Biochemist: A tyrosine sits among the helices of acyl carrier protein from Pseudomonadota, at the site an antibody Fv is designed to recognize.

The target sequence is: MNARDPVELARAALLGVAPDLAGERIEPDTPFRDQFDFDSMDFMHFVAGLAKTTGLDIPERDYPRLQSLRDCARYLEEHGWRAA

The starting Fv is: VH: EVHLLESGGNLVQPGGSLRLSCAASGFTIDDSYMSWVRQAPGKGLEWVSGVLVAIGMKDYADAVKGRFTITRDNSKNTLYLQMNSLRAEDTAIYYCAKGGGFTSPNNDYSWGQGTLVTVSS VL: DIQMTQSPSSLSASVGDRVTITCQASQDIGFILAWYQQKPGKAPELRIYDASKLHTGVPSRFSGSGSGTDFTFTISSLQPEDIATYYCQQSKGVPLTFGPGTKVDIK

Predicted complex (target, then binder):
């Protein structure tokens, strides 16, 4: 069963890296590092998980566009992600 | 071909400052995680600092936090390490390295030859 | 912080011997472990990444295995040019940490 909402897809990938955020409110428009502890390794593993789930190739030059849940959702939509 | 060239290592007194440089060629540092790793004489490897250059996300080992600052100049494709309040235990060869040893392309591991920092009175 | 340990601290073996080095992480790091070779007076060189993947150009006598907290690095047939110190490194989390190293010598 595929996620219908790109924001929720990004949230799932985030929880794969930081499961302690389960049940927490995550502000969609706020950068990850501005609302919780999220080091560069966390971010790189988050993007790897997102790429694996979506099948997208996400080059490092695109990482500035992936700093919040909303940014990630927009990126996914721009690169052809759609709810099944 | 990926190359990293460190410079700026020197003899300094405790409490002094140095700036190390790492000139990169064969790739753009904008697309990399870059790090500094040091090795005290006769000792093992110790990670010091890193930056995910594309987003400017900087990390530091506790031993250097507040004293060392990692920076870069993208126009020169160069990474820097500003070292302040130097201590005898900072004496080491400092290596510049591309990558962090995880699932990156094969060229993410590249290391320079190092530059020696000696902190002694 | 994730502490890394290695065993043994040093070893001597004959040319052609199988050499095994182990590395343990203080918490689960999945497969996010690298093995480096450092020859005397030289910078470290990557041999294995993601616990088991050979870096480009690395001879097939080198291998790695393991996941979670227990990892193994193996040289199937030790050669004279393999004299070095070997380090494991985790990059699951900051700070990145190395094992203390294993010095490998020829008898």
């Amino acid at each position: 069963m595929n996620a219908r909402d790109p924001v929720e897809l990004a949230r799932a990938a985030l929880l794969g890296v930081a499961p302690d955020l389960a049940g927490e409110r995550i502000e969609p428009d706020t950068p990850f590092r501005d609302q919780f502890d999220f080091d560069s390794m966390d971010f790189m593993h988050f993007v790897a998980g997102l790429a694996k789930t979506t099948g997208l190739d996400i080059p490092e030059r695109d990482y500035p566009r992936l700093q919040s849940l909303r940014d990630c959702a927009r990126y996914l939509e721009e690169h052809g992600w759609r709810a099944a | 071909e990926v190359h990293l060239l460190e410079s700026g290592g020197n003899l300094v007194q405790p409490g002094g400052s140095l700036r190390l440089s790492c000139a990169a060629s064969g790739f753009t540092i904008d697309d990399s995680y870059m790090s500094w790793v040091r090795q005290a004489p006769g000792k093992g490897l110790e990670w010091v600092s890193g930056v995910l250059v594309a987003i400017g996300m900087k990390d530091y080992a506790d031993a250097v936090k507040g004293r060392f600052t990692i920076t870069r100049d993208n126009s020169k494709n160069t990474l820097y390490l500003q070292m302040n309040s130097l201590r005898a235990e900072d004496t080491a060869i400092y290596y510049c390295a591309k990558g962090g040893g995880f699932t990156s392309p094969n060229n993410d591991y590249s290391w320079g030859q190092g530059t020696l920092v000696t902190v002694s009175s | 912080d994730i502490q890394m340990t290695q065993s043994p601290s040093s070893l001597s073996a004959s040319v052609g011997d199988r050499v095994t080095i182990t590395c343990q992480a203080s918490q689960d790091i999945g497969f996010i472990l690298a093995w480096y070779q450092q020859k005397p007076g030289k910078a470290p060189e990557l041999r294995i990444y993601d616990a088991s993947k050979l870096h480009t150009g690395v001879p097939s006598r080198f291998s790695g295995s393991g996941s979670g907290t227990d990892f193994t690095f193996t040289i199937s047939s030790l050669q004279p040019e393999d004299i070095a110190t070997y380090y494991c490194q985790q990059s699951k989390g900051v700070p990145l940490t190395f094992g203390p190293g294993t010095k490998v010598d020829i008898k």

Structural biologist: All the structures and binding effects here are computed, and none is measured at the bench. Numbering runs sequentially along each chain.

Biochemist: What does light-chain K92→Q do?

Structural biologist: It is computed to be neutral, so the starting design remains our template. This CDR-L3 residue goes from grazing target M41 and H45 to making a backbone hydrogen bond with H45. Heavy-chain I55 gains a backbone bond to target R33, while light-chain V94 loses its bond to target D39, perhaps offsetting the gains.

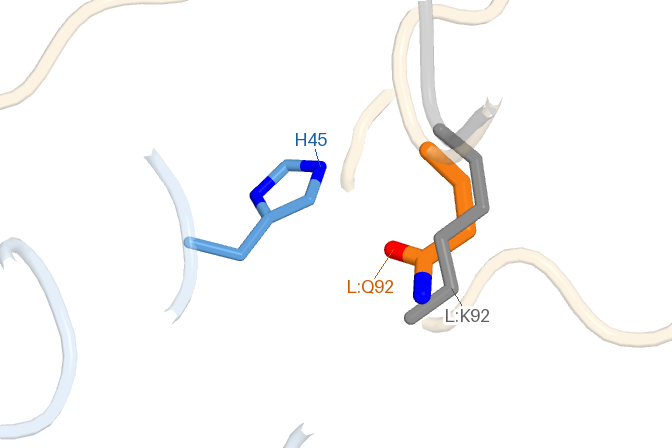
Light-chain K92→Q beside target H45, with the old side chain gray, the new one orange and the target blue. Here and below, any dashes link polar atoms that lie close in one sampled model; the text follows the consensus of the predictions, so the two can differ.

Biochemist: And heavy-chain I55→F?

Structural biologist: It is predicted to bind worse. Both side chains reach from CDR-H2 to target F43, Y63, P64 and Q67, so the contacts don't explain it. A flat ring may fit this largely nonpolar patch less comfortably.

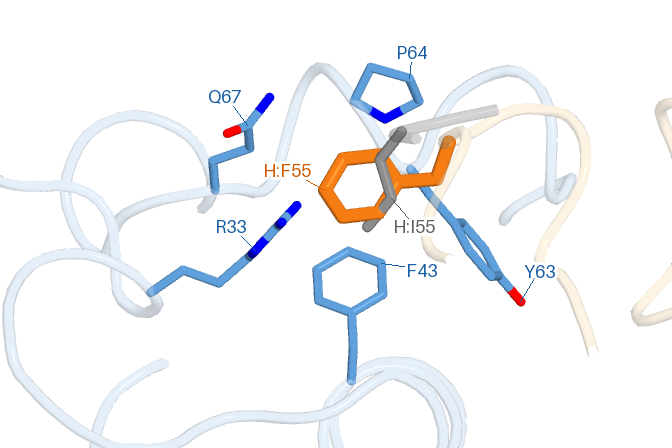
Heavy-chain I55→F with target R33, F43, Y63, P64 and Q67.

Biochemist: What about heavy-chain A54→P with light-chain V94→I?

Structural biologist: The calculation favors this variant, which becomes the template. Proline rests against target E60, which alanine only brushed. Isoleucine keeps valine's packing against target D39 and M41, though the backbone bond to D39 goes, as does that between heavy-chain S32 and target E60. Closer packing may compensate, but neither mutation can be credited alone.

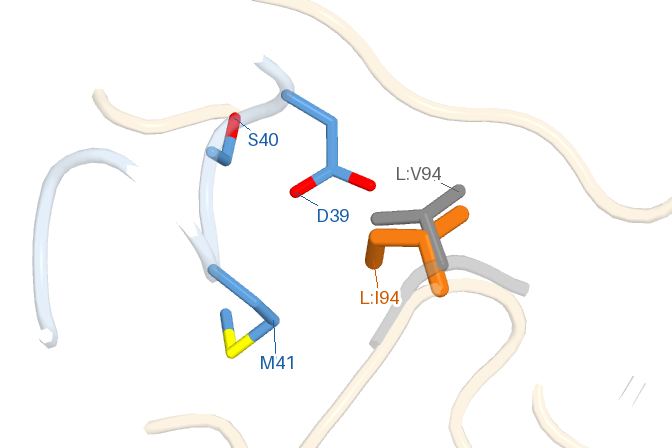
Light-chain V94→I with target D39, S40 and M41.

Biochemist: Heavy-chain P54→R with M57→Q?

Structural biologist: That is expected to be a far weaker binder. Position 54 shifts from target E60 to R61 and P64, bringing like charges together. Glutamine hydrogen-bonds to target R33 and the F38 backbone, but gives up methionine's contacts with D39 and S40. Either change could be responsible.

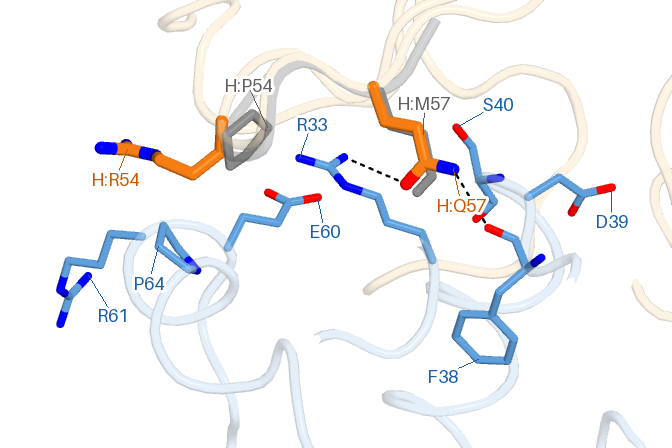
Heavy-chain P54→R and M57→Q with target R33, F38, D39, S40, E60, R61 and P64.

Biochemist: How does heavy-chain I55→Y with D59→L fare?

Structural biologist: It is far less likely to bind, by the model. The variant cannot be placed reliably, so its contacts are unknown. Tyrosine may crowd isoleucine's patch, and leucine's side chain cannot reproduce aspartate's hydrogen bond to target S40.

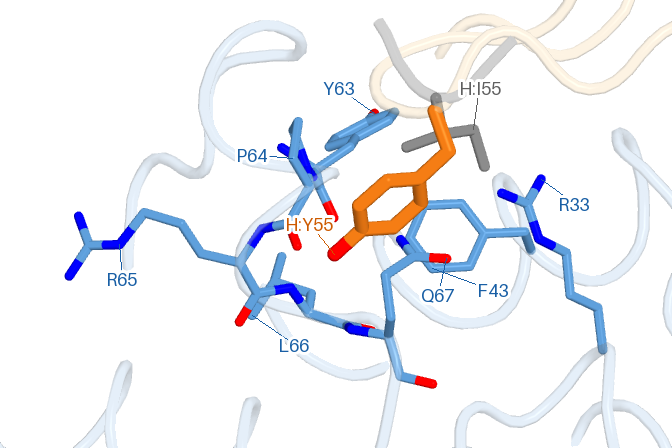
Heavy-chain I55→Y laid onto the template's pose, near target R33, F43, Y63, P64 and Q67.

Biochemist: And heavy-chain I55→L?

Structural biologist: Predicted binding is about the same, and the template stays. Leucine covers the same patch, although the backbone bond to target R33 disappears and heavy-chain L52 leaves target F43. Matching isoleucine's size and greasiness seems sufficient.

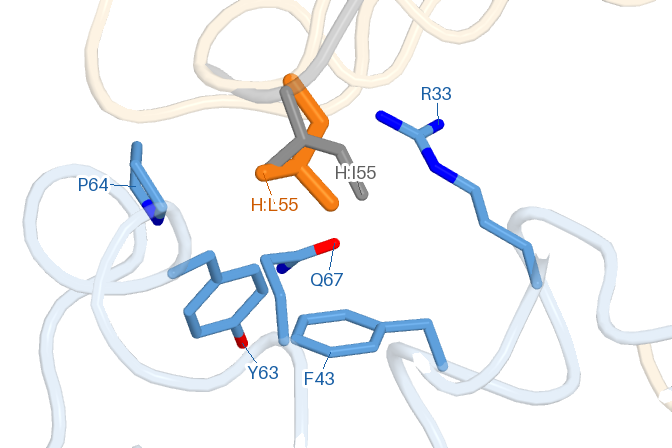
Heavy-chain I55→L with target R33, F43, Y63, P64 and Q67.

Biochemist: What about heavy-chain I55→V?

Structural biologist: The calculation disfavors it. Valine keeps target Y63 and P64 but loses F43, Q67 and the bond to R33, while heavy-chain Y33 leaves target S40. One carbon shorter, valine probably cannot span the patch.

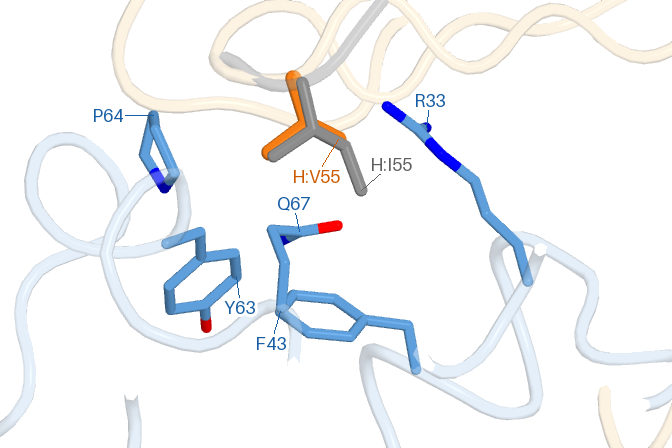
Heavy-chain I55→V with target R33, F43, Y63, P64 and Q67.

Biochemist: Heavy-chain G56→D with F102→G?

Structural biologist: This variant is predicted to bind better and becomes the template. Position 56 has no lasting target contact before or after, and glycine gives up phenylalanine's packing against target M44 and H45. Those contacts don't explain the gain. CDR-H3 might settle more easily without the ring, but the mutations aren't separated.

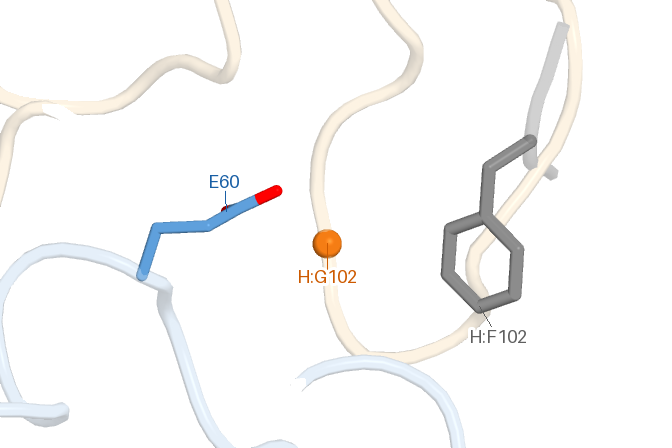
Heavy-chain F102→G near target E60, with the old binder laid onto the new pose.

Biochemist: What happens with heavy-chain D31→Q and L52→N?

Structural biologist: The pair is computed to be strongly unfavorable. Glutamine in CDR-H1 lies against target R61, which aspartate only grazed. Asparagine, however, merely skims target F43, M44 and Y63, where leucine nestled. A polar amide facing that hydrophobic surface is a plausible cause.

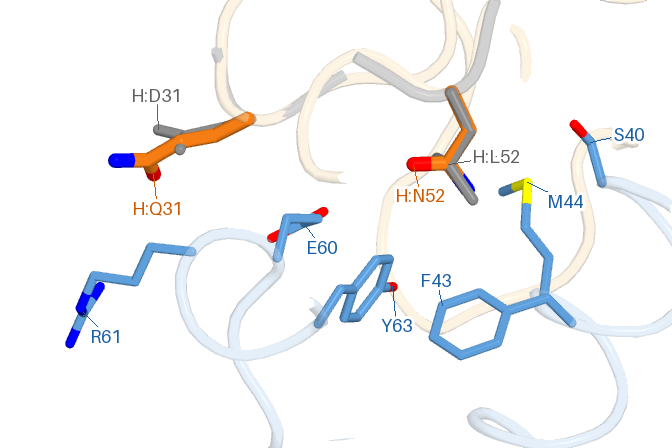
Heavy-chain D31→Q and L52→N with target S40, F43, M44, E60, R61 and Y63.

Biochemist: And heavy-chain G101→L with N107→T?

Structural biologist: Expected binding is essentially unchanged, so neither is kept. These CDR-H3 positions have no persistent target contact before or after. Heavy-chain M57 loses its backbone bond to target S40 at no apparent cost.

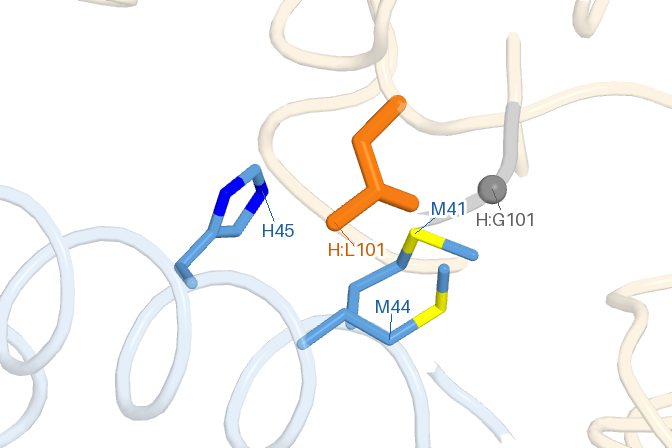
Heavy-chain G101→L near target M41, M44 and H45, with the old binder laid onto the new pose.

Biochemist: Heavy-chain D31→E with I55→E?

Structural biologist: That variant is predicted to bind far worse. Heavy-chain E31 gains a salt bridge to target R61, but position 55 retains only target Y63. Smaller contacts shift around target S40 and E60. Putting charge on the nonpolar patch probably costs more than the salt bridge returns.

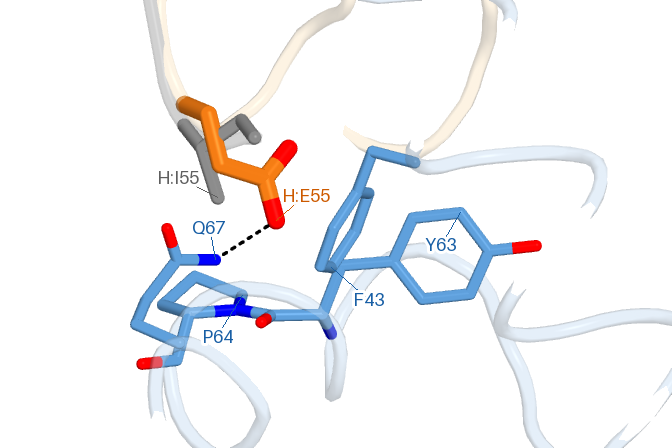
Heavy-chain I55→E with target F43, Y63, P64 and Q67.

Biochemist: How about heavy-chain L52→V with G100→L?

Structural biologist: The calculation is indifferent, and the template stands. Valine keeps target M44 and Y63 and trades F43 for S40, while position 100 stays out of steady contact. Heavy-chain Y33 loses some packing, and heavy-chain D59 gains a bond to the target S40 backbone. A smaller side chain seems tolerable at 52 if it is nonpolar.

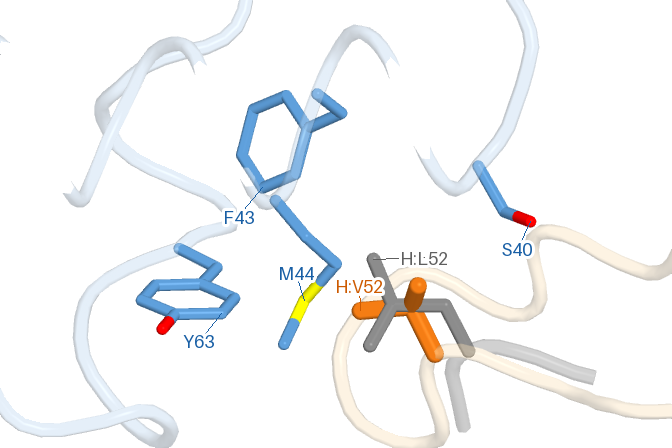
Heavy-chain L52→V with target S40, F43, M44 and Y63.

Biochemist: And heavy-chain D30→Q with D59→H?

Structural biologist: By the model, it is much less likely to bind. Position 30 remains disengaged. Histidine still hydrogen-bonds to target S40 and adds contact with D39, though heavy-chain Y33 and M57 lose interactions with that serine. The contacts don't clearly explain so large a drop; aspartate's size or charge may matter.

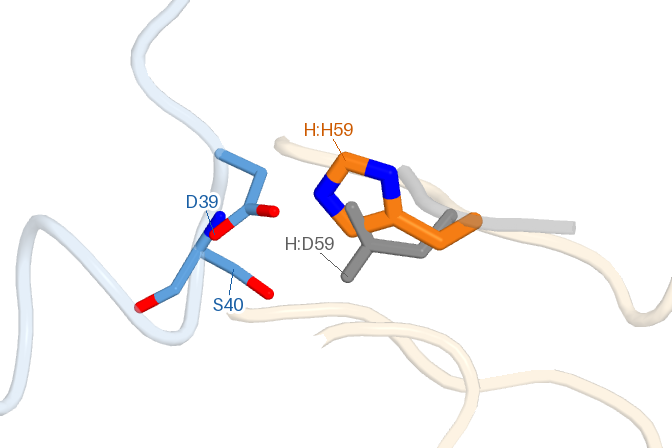
Heavy-chain D59→H with target D39 and S40.

Biochemist: Heavy-chain S104→V with light-chain I94→K?

Structural biologist: This is expected to be a weaker binder. Valine loses serine's faint contact with target A48. Lysine stays against target D39, without a salt bridge, and loses M41. That lost hydrophobic contact may be the cost, although contacts with target S40 also thin out.

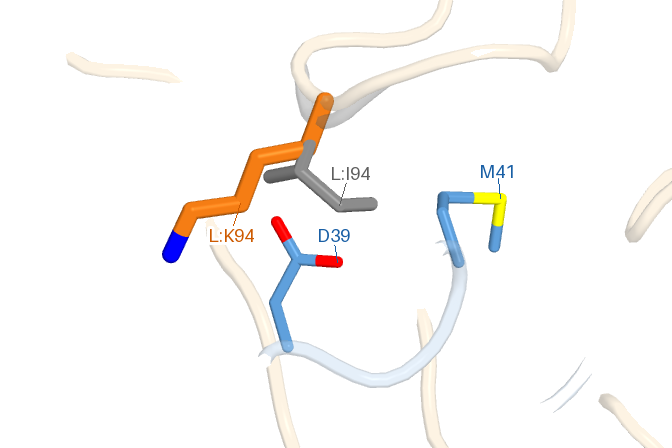
Light-chain I94→K with target D39 and M41.

Biochemist: What does heavy-chain N106→G do?

Structural biologist: It is computed to be favorable and is carried forward. Asparagine had no stable target contact, whereas glycine lightly brushes target M41 and M44. Heavy-chain Y33 loses its packing, and M57 its backbone bond, with target S40. These changes explain little, but glycine may let CDR-H3 lie closer to the helix.

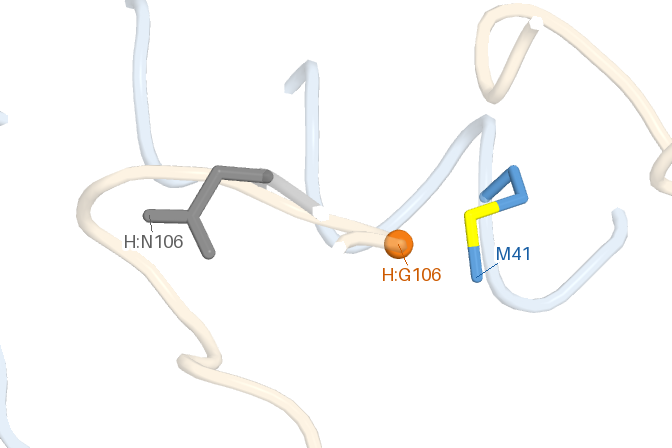
Heavy-chain N106→G near target M41, with the old binder laid onto the new pose.

Biochemist: Which design comes out best overall?

Structural biologist: The one combining heavy-chain A54→P, G56→D, F102→G and N106→G with light-chain V94→I, which is predicted to bind far better than the start. In its confidently modelled interface, heavy-chain G102 makes a backbone hydrogen bond to target E60, and heavy-chain P105 lies against target M44, H45 and A48.

Its sequence is: VH: EVHLLESGGNLVQPGGSLRLSCAASGFTIDDSYMSWVRQAPGKGLEWVSGVLVPIDMKDYADAVKGRFTITRDNSKNTLYLQMNSLRAEDTAIYYCAKGGGGTSPGNDYSWGQGTLVTVSS VL: DIQMTQSPSSLSASVGDRVTITCQASQDIGFILAWYQQKPGKAPELRIYDASKLHTGVPSRFSGSGSGTDFTFTISSLQPEDIATYYCQQSKGIPLTFGPGTKVDIK

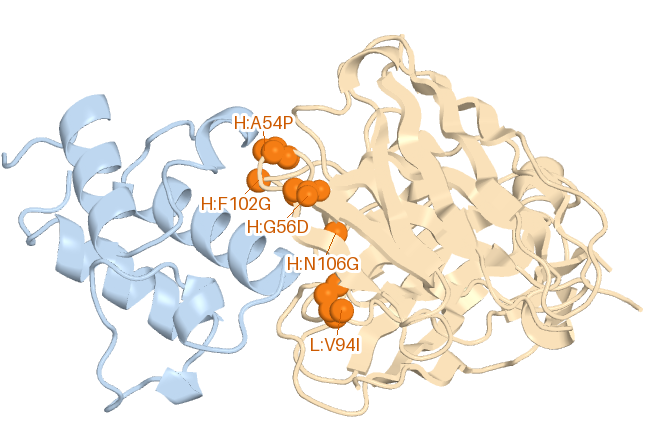
The whole final complex, with the target pale blue, the binder pale orange and side chains that differ from the start as orange spheres.

Biochemist: So what does this target want from a binder?

Structural biologist: The predictions favor aliphatic side chains against target F43, M44, Y63 and P64: isoleucine or leucine at heavy-chain 55, and leucine or possibly valine at heavy-chain 52. Target M41 is covered by heavy-chain Y33 and light-chain I94 and L96, while target H45 meets light-chain I32 and S91. Around these, the favored design has heavy-chain P54 against target E60, heavy-chain M57 along target R33, D39 and S40, and heavy-chain D59 hydrogen-bonded to that serine. In CDR-H3, glycine is favored at 106 and perhaps at 102.

The predictions argue against a ring or a shorter side chain at heavy-chain 55. Less certainly, since these mutations come in pairs, they disfavor charge at heavy-chain 54 or 55 or light-chain 94, amides at heavy-chain 52 or 57, and replacing heavy-chain D59. Variants that gain a polar contact while giving up much of a residue's hydrophobic packing are expected to be weaker binders.